The surface this antibody covers is largely helical, with acidic and aliphatic side chains lying side by side and short loops along its edge. It belongs to a transcriptional regulator from Parasutterella, possibly just one domain of that protein. Every structure and every effect on binding described here is computed, not measured.

The target: MRNIKTKRYVKIAMKLKHYFEKHPEISQKHLAEQLGVTPEFVSMLVTGKRTGSIEKCILIEELTNGEVTVEDLRPQNSWNKMRNNLLRRMINQ

The starting Fv: VH: EVQLEESGGGLVTPGGSLRLSCAASGYIFDFSSMSWVRQTPEKRLEWVAFILAIINKTSYPDTVKGRFTISRDDAKNTLYLQMSSLQSEDTAMYYCTRGWYSQFQYWGRGTTLTVSS VL: QAVVTQESALTTSPGETVTLTCRSSTGAVVSGHYVNWVQEKPDHLFTGLIGATSNRFAGVPVRFSGSLIGGKAALTITGAQTEDEAIYFCALRFGIRTVFGGGTKLTVL

Computed backbone of the complex, before any changes:
């Protein structure tokens, strides 16, 4: 039985990996160029060996049309709190 | 409902500058993005600027890069397009657009820019 | 830069099914282009219809559908109505850049 950390890590890697499988016209090199990182960094994101910065995660979700979300890339980040704070500022204006 | 209202268009001589505004009302949440799209007199649509909220990542086609700057004021829920070094080819109706993930779901009614001597 | 091409004009009749197409000079249109379809009605009234190839935006009538057929994006209007007379643009996404097609004027007679 895989430990909880290992299973979670594999799940994250599968989302970005599946994205490239679904879209063979989009290379890891192309995504790296759009992100301003090396192709090796994108490869590490795909295999789950690295996580991206918050800014890179936001851009990846945009570039993938929501198929890979910030929650997929950094599941431990407090994304809901960030969204709630932004909403409060916009509503109160 | 999401409503978009552009303003600031007018007549400018070649080489001039102008700033367009787009006031947005309704709900904006998450990592939404906005764009400027123009319709030329020949009725062609051209994307001219994109901004991703939160991180303010911008993008432009080569035809306007270096001359146009998109920005937003999140507190005012307003999008801007600063245009400089205007040319006759920039004559168009300018629309702000909004949608999840750079989609073109919502459009304003447009504001006209005419660049003429 | 990619050139996105649409039929310049099509004519249909009320109740007929019509399909508008959208192709790219770079090759086949695929799901990673996240195709949008936009409708322009008289007096510069623009409305988004479909995003990400086949996803109807809220409030868009179900007679509008989007798909990929034969390497092209397609907008199908099943049971066209007189109010569907409009100009229809497709847009293809290349990273964070977008290229619009030239537009198809649909006449409903």
């Amino acid at each position: 039985m895989r430990n909880i950390k290992t299973k979670r890590y594999v799940k994250i890697a599968m989302k970005l990996k599946h994205y490239f499988e679904k879209h063979p016209e989009i290379s890891q090199k192309h995504l790296a160029e759009q992100l301003g990182v090396t192709p090796e960094f994108v490869s590490m994101l795909v295999t789950g060996k690295r996580t991206g910065s918050i800014e890179k995660c936001i851009l990846i979700e945009e570039l993938t049309n929501g198929e890979v979300t910030v929650e997929d890339l950094r599941p431990q980040n407090s994304w809901n709190k960030m969204r709630n704070n932004l909403l409060r500022r916009m509503i109160n204006q | 409902e999401v409503q978009l209202e552009e303003s600031g268009g007018g007549l400018v001589t070649p080489g001039g500058s102008l700033r367009l505004s787009c006031a947005a009302s309704g709900y904006i949440f998450d990592f939404s993005s906005m764009s400027w799209v123009r319709q030329t007199p020949e009725k062609r649509l051209e994307w001219v600027a994109f901004i991703l909220a939160i991180i303010n990542k911008t993008s432009y086609p080569d035809t306007v890069k270096g001359r146009f700057t998109i920005s937003r004021d999140d507190a005012k829920n307003t999008l801007y397009l600063q245009m400089s070094s205007l040319q006759s080819e920039d004559t168009a109706m300018y629309y702000c657009t909004r949608g999840w993930y750079s989609q073109f779901q919502y459009w304003g009614r447009g504001t006209t820019l005419t660049v003429s001597s | 830069q990619a050139v996105v091409t649409q039929e310049s004009a099509l004519t249909t009749s009320p109740g007929e099914t019509v399909t508008l197409t959208c192709r790219s000079s770079t090759g086949a249109v695929v799901s990673g282009h996240y195709v949008n379809w936009v409708q322009e009605k008289p007096d510069h009234l623009f409305t988004g219809l479909i995003g990400a190839t086949s996803n109807r935006f809220a409030g868009v009538p179900v007679r509008f559908s989007g798909s990929l057929i034969g390497g092209k994006a397609a907008l199908t209007i099943t049971g066209a109505q007189t109010e569907d007379e409009a100009i229809y643009f497709c847009a293809l996404r290349f990273g964070i850049r977008t290229v619009f097609g030239g537009g198809t004027k649909l006449t409903v007679l």

Numbering is sequential along each chain. Antibody residues are marked VH or VL, and unmarked residues are the target's. Initially, VH lies over the helix bearing Glu62 and reaches the C-terminal helix, while VL meets the loops around His23 and Asn65. Each mutant is built on the incumbent, the best design so far, and compared with it.

Mutating VH serine 33 to histidine, in CDR-H1, is predicted to reduce affinity relative to the starting design. The serine hydrogen-bonds to Glu62, whereas the histidine finds no stable partner. The ring may simply be too large to reach the carboxylate at a useful angle.

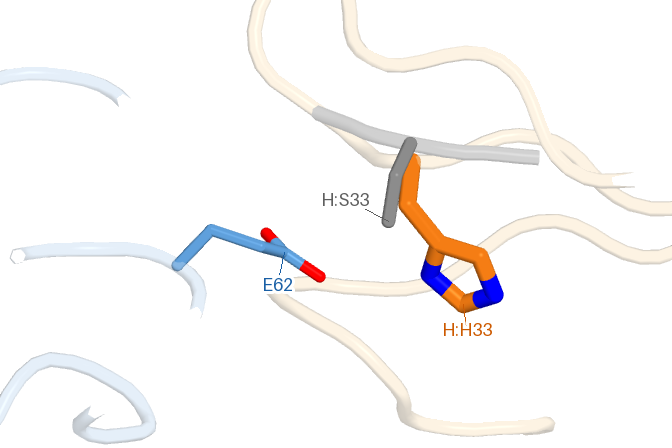
VH serine 33 to histidine beside Glu62, with the old side chain in gray, the new one in orange and the target in blue. Only one of the repeated predictions is pictured each time, with dashes for its possible hydrogen bonds; the text counts only contacts that most of the models share.

With VH isoleucine 28 changed to alanine, predicted binding appears unaffected. This CDR-H1 isoleucine only grazes Leu87 and Met90, so little is lost when alanine falls out of reach. The incumbent stays.

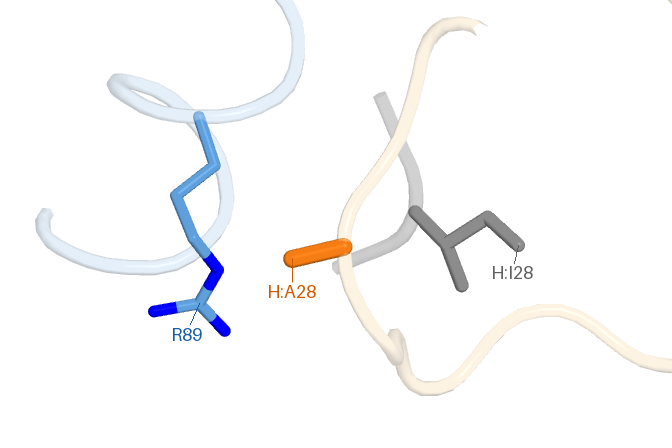
VH isoleucine 28 to alanine near Arg89, with the old binder superposed on the new pose.

Should VH serine 33 to alanine and VL alanine 52 to glycine be adopted, the target is expected to be held about equally tightly, and neither is kept. VH Ala33 merely brushes Glu62, and VL position 52, in CDR-L2, skims Asn65 either way. The serine's hydrogen bond thus seems dispensable, which suggests that the histidine suffers from its bulk.

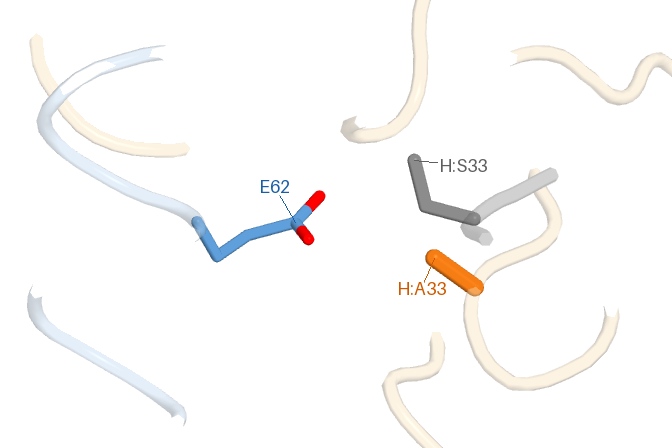
VH serine 33 to alanine, shown with Glu62.

VH tyrosine 27 to tryptophan, together with VL tyrosine 34 to serine, makes the Fv a poorer predicted binder than the incumbent. In CDR-H1, packing on Leu87 gives way to a glancing contact with Ile91. In CDR-L1, VL Tyr34 packs on Thr64 and Asn65 and hydrogen-bonds to Tyr19, Glu67 and the Thr64 backbone; serine offers only a bond to Asn65. That looks like the greater loss, though the pair does not separate the effects.

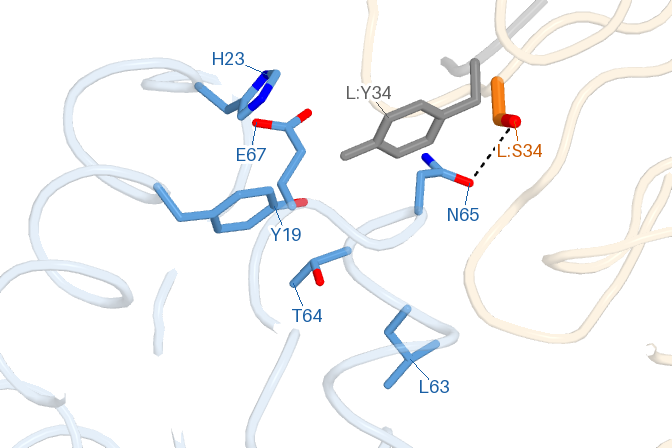
VL tyrosine 34 to serine among Tyr19, His23, Leu63, Thr64, Asn65 and Glu67.

Combining VH serine 33 to glutamine with VL isoleucine 96 to tyrosine is predicted to lower affinity. The glutamine rests against Glu62 without the hydrogen bond. In CDR-L3, the tyrosine extends the isoleucine's Leu63 contact to Leu59 and Glu62 and bonds to the Leu59 backbone. VH Ile55 gains Leu59, but VH Tyr101 stops packing on Glu62. Larger side chains may be crowding that glutamate.

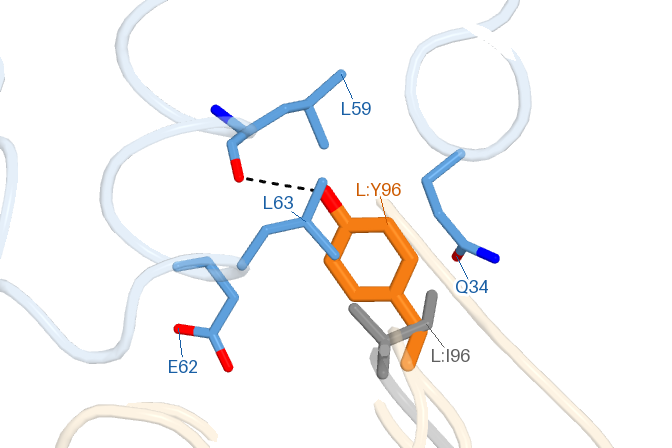
VL isoleucine 96 to tyrosine, with Gln34, Leu59, Glu62 and Leu63.

In the presence of VH isoleucine 55 to glycine and VL valine 30 to isoleucine, modelled binding appears diminished. Glycine removes the CDR-H2 packing on Glu55 and Ile58, while VL position 30, in CDR-L1, still leans on Glu25. A new contact between VH Phe31 and Met90 does not compensate. The lost hydrophobic cover on the helix is a plausible cause, although the VL mutation may contribute.

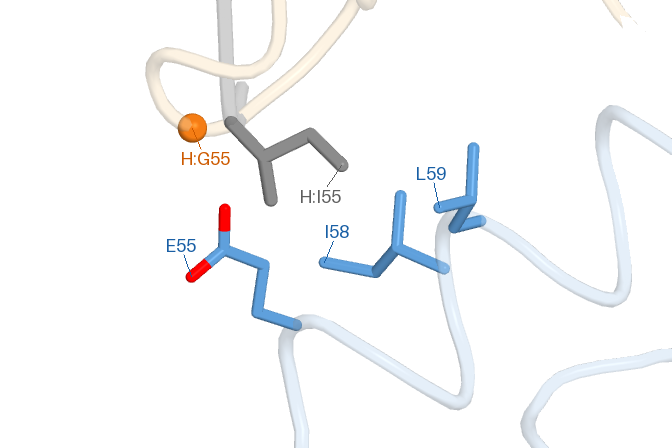
VH isoleucine 55 to glycine, facing Glu55, Ile58 and Leu59.

If VL glycine 32 becomes leucine, the target is expected to be held more weakly. The glycine's backbone hydrogen bond to Glu25 is exchanged for packing on Ile26. VL Ser31 picks up a bond to Glu25, but VH Ile54 leaves Leu86. Glycine probably lets CDR-L1 bring its main chain closer than a leucine allows.

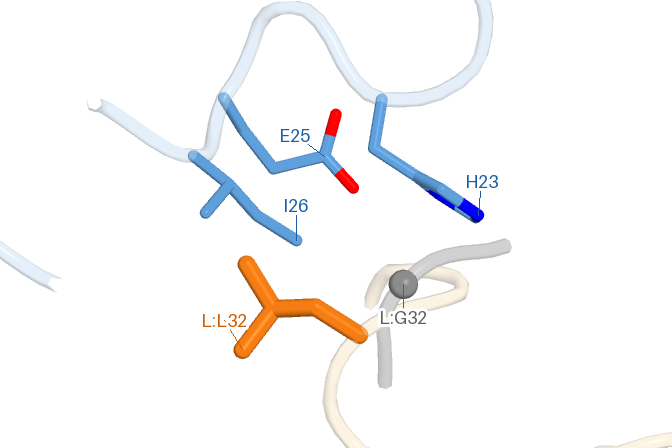
VL glycine 32 to leucine beside His23, Glu25 and Ile26.

Changing VH phenylalanine 50 to aspartate and VH leucine 52 to phenylalanine, both in CDR-H2, gives a poorer binder by prediction. VH Phe52 covers Leu59 and Glu62 as the leucine does, but VH Asp50 abandons the packing on Glu62, and VH Ser102 loses its hydrogen bonds to that residue. A carboxylate introduced near a glutamate is likely to be repulsive, though it is not tested alone.

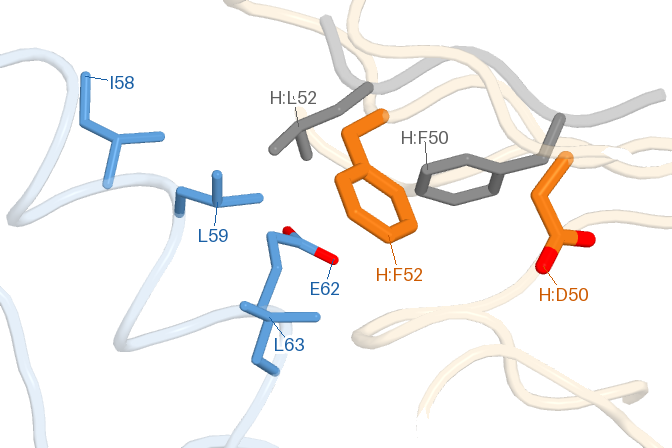
VH phenylalanine 50 to aspartate and leucine 52 to phenylalanine, with Ile58, Leu59, Glu62 and Leu63.

VH phenylalanine 31 to methionine is predicted to preserve affinity, and the incumbent stands. This CDR-H1 side chain moves from Arg83 to Ile58, and VH Ile55 adds a contact with Leu59. One nonpolar contact apparently substitutes for another.

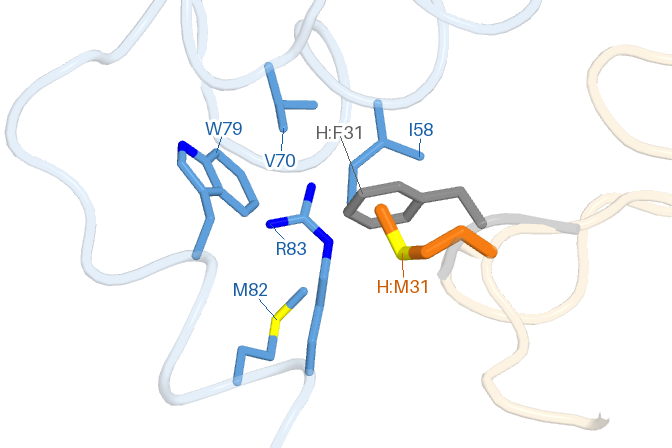
VH phenylalanine 31 to methionine among Ile58, Val70, Trp79, Met82 and Arg83.

With VH glutamine 103 mutated to arginine, computed binding appears essentially unchanged, so the glutamine remains. In CDR-H3, a faint contact with Asn65 becomes a salt bridge to Glu62, and VL Arg93 also pairs with that glutamate. However, Glu62 loses its packing against VH Tyr101 and its hydrogen bonds to VH Ser102. The charge pairs seem to replace existing interactions for no net gain.

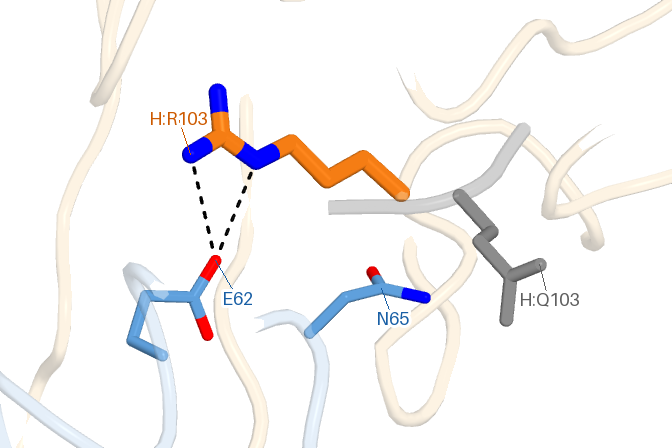
VH glutamine 103 to arginine, with Glu62 and Asn65.

Should VH tyrosine 101 be replaced by threonine, the modelled grip on the target weakens. The CDR-H3 tyrosine lies across Glu61, Glu62, Asn65 and Gly66 and hydrogen-bonds to Glu61. Threonine reaches only Glu62 and Asn65, bonding to the latter. VH Trp100 takes up Gly66, but VH Ser33 lets go of Glu62. The end of this helix seems to need the ring's breadth and reach.

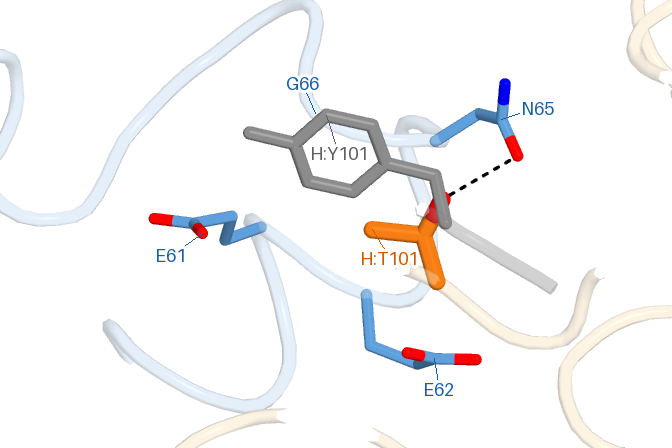
VH tyrosine 101 to threonine, over Glu61, Glu62, Asn65 and Gly66.

VL glycine 95 to leucine, with VL threonine 98 to tryptophan, makes the Fv a better predicted binder, and this CDR-L3 mutant becomes the incumbent. Where glycine hardly reaches Gln34 and Leu63, leucine packs against Ile26, His30 and Gln34. VL Arg93 gains packing and a salt bridge with Glu62, and VH Ile55 reaches Leu59. Hydrogen bonds are lost from VL Ser31 to His23, VL Tyr34 to Tyr19, and VL Arg93 to the Leu63 backbone. Filling an underused surface is the likeliest explanation. VL position 98 has no persistent target contact either way, but the tryptophan could help by shaping the loop.

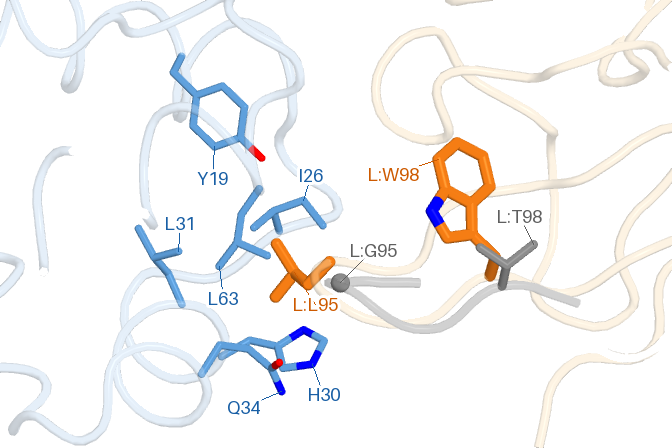
VL glycine 95 to leucine and threonine 98 to tryptophan, with Tyr19, Ile26, His30, Leu31, Gln34 and Leu63.

Against this new incumbent, VL valine 30 to glycine is predicted to enhance affinity, and it is carried forward too. The valine's packing on Glu25 all but disappears. In return, VL Ser31 recovers its hydrogen bond to His23, and the backbones of VL Ser31 and VL Gly32 bond to Glu25. Removing a branched side chain probably lets CDR-L1 settle so that its main chain can serve the glutamate.

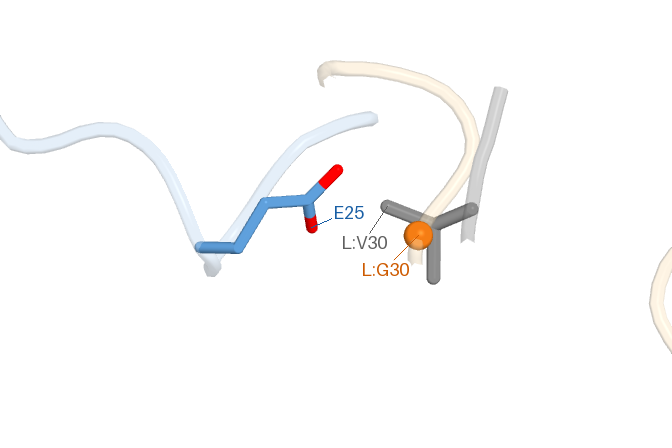
VL valine 30 to glycine beside Glu25.

In the presence of VH serine 102 to threonine and VL tyrosine 34 to glutamate, predicted binding appears greatly diminished. In the incumbent, VH Ser102 bonds to Glu62 through side chain and backbone, and VL Tyr34 engages Thr64, Asn65 and Glu67. The mutant cannot be placed on the target with confidence, so its contacts are unknown. Repulsion from Glu67 is a reasonable guess, but the threonine's extra methyl could also interfere.

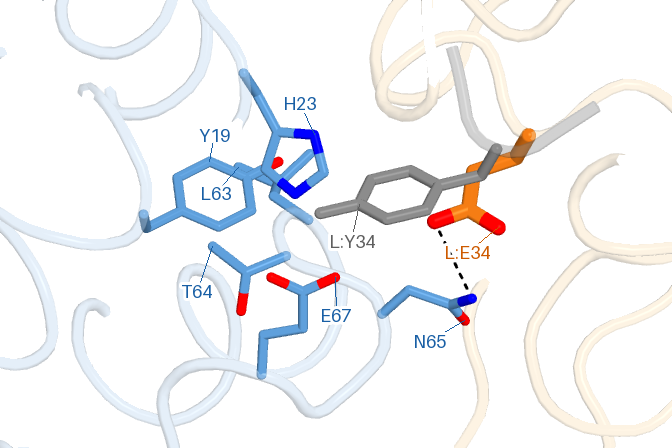
VL tyrosine 34 to glutamate, with Tyr19, His23, Leu63, Thr64, Asn65 and Glu67.

Were VH aspartate 30 to glutamate and VL isoleucine 96 to leucine adopted, the target would be expected to be held more weakly. Neither acid in CDR-H1 makes a lasting contact, and the leucine keeps Gln34 and Leu63 while adding Leu59. Elsewhere, VH Phe31 replaces VH Phe29 on Met90, VL Ser31 bonds to the Lys22 backbone and VL Phe94 meets Ile26, while VH Ser33 releases Glu62 and VH Ile55 leaves Leu59. This reshuffling does not clearly explain the decline.

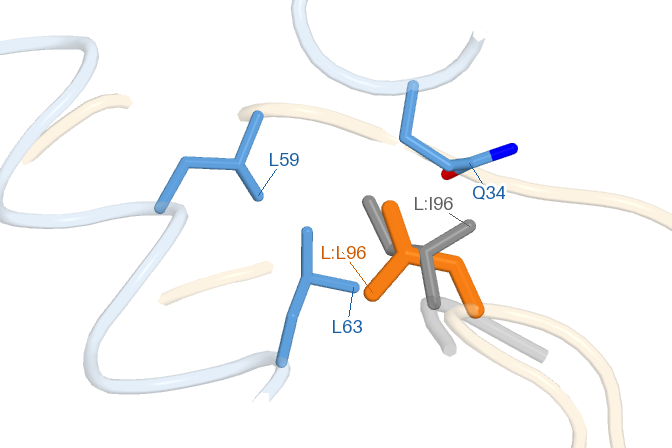
VL isoleucine 96 to leucine, facing Gln34, Leu59 and Leu63.

Relative to the incumbent, VH isoleucine 28 to valine with VH phenylalanine 50 to serine yields a poorer modelled binder. VH position 28 stays clear of the target, while serine forfeits the ring's packing on Glu62. VL Ile96 gains a backbone bond to Gln34, but VH Ile55 comes off Leu59 and VL Arg93 off Leu63. Since VH position 28 tolerates alanine, suspicion falls on the missing phenylalanine, and its replacement need not be acidic to be costly.

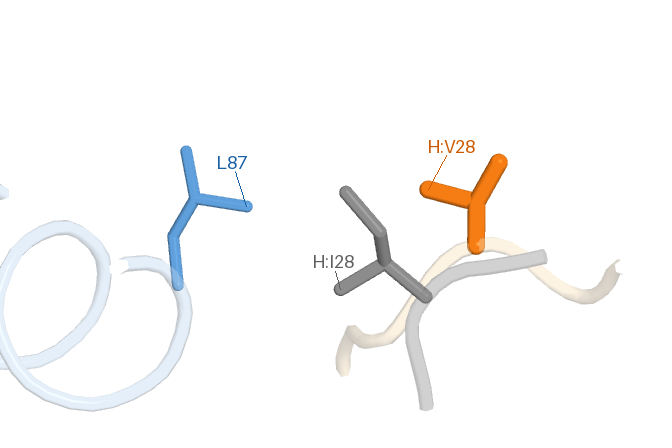
VH isoleucine 28 to valine, near Leu87.

VL serine 31 to isoleucine is predicted to reduce affinity sharply. The serine hydrogen-bonds to His23 and, through its backbone, to Glu25; isoleucine merely packs on His23. VL Arg93 gains a bond to Asn65, and VH Phe29 loses Met90. A branched hydrophobe probably both removes the hydroxyl's bond and spoils the close approach of the loop.

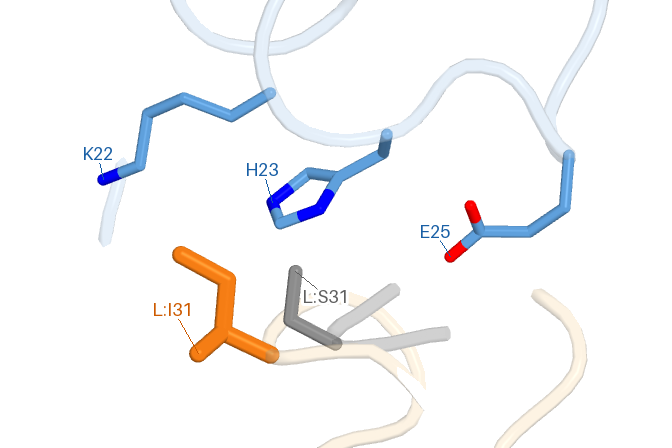
VL serine 31 to isoleucine beside Lys22, His23 and Glu25.

The best design overall carries VL valine 30 to glycine, glycine 95 to leucine and threonine 98 to tryptophan, with VH unchanged. It is predicted to bind far better than the starting Fv, although confidence in the modelled interface is only moderate.

Its sequence: VH: EVQLEESGGGLVTPGGSLRLSCAASGYIFDFSSMSWVRQTPEKRLEWVAFILAIINKTSYPDTVKGRFTISRDDAKNTLYLQMSSLQSEDTAMYYCTRGWYSQFQYWGRGTTLTVSS VL: QAVVTQESALTTSPGETVTLTCRSSTGAVGSGHYVNWVQEKPDHLFTGLIGATSNRFAGVPVRFSGSLIGGKAALTITGAQTEDEAIYFCALRFLIRWVFGGGTKLTVL

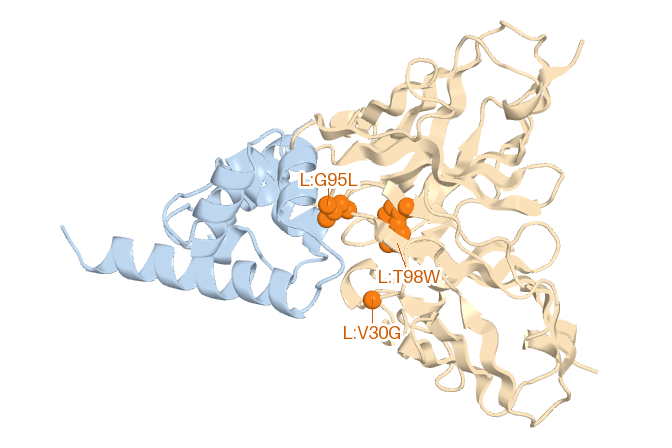
The final complex, with the target in pale blue, the binder in pale orange and side chains that differ from the start as orange spheres.

The predictions favor a binder that surrounds Glu62 without crowding it: an aromatic ring at VH 50, a small residue at VH 33, and serine at VH 102, with VL Arg93 supplying a countercharge. They favor tyrosines at VH 101 and VL 34, spanning the stretch from Glu61 to Glu67, and aliphatic side chains at VH 55, VL 95 and VL 96 to cover Ile58, Leu59, Leu63 and the patch around Ile26. Against His23 and Glu25, they prefer a compact glycine-serine-glycine at VL 30 to 32, with its hydroxyl and backbone free to hydrogen-bond. Except at VH 33, VH 101 and VL 30 to 32, these preferences rest on paired mutations or contacts alone. VH 28, 31 and 103 each accept the substitution tried singly, without benefit. What the predictions discourage is bulk at VH 33 or in that short stretch of CDR-L1, removal of the central aromatic rings and, more tentatively, acidic side chains facing the target's glutamates.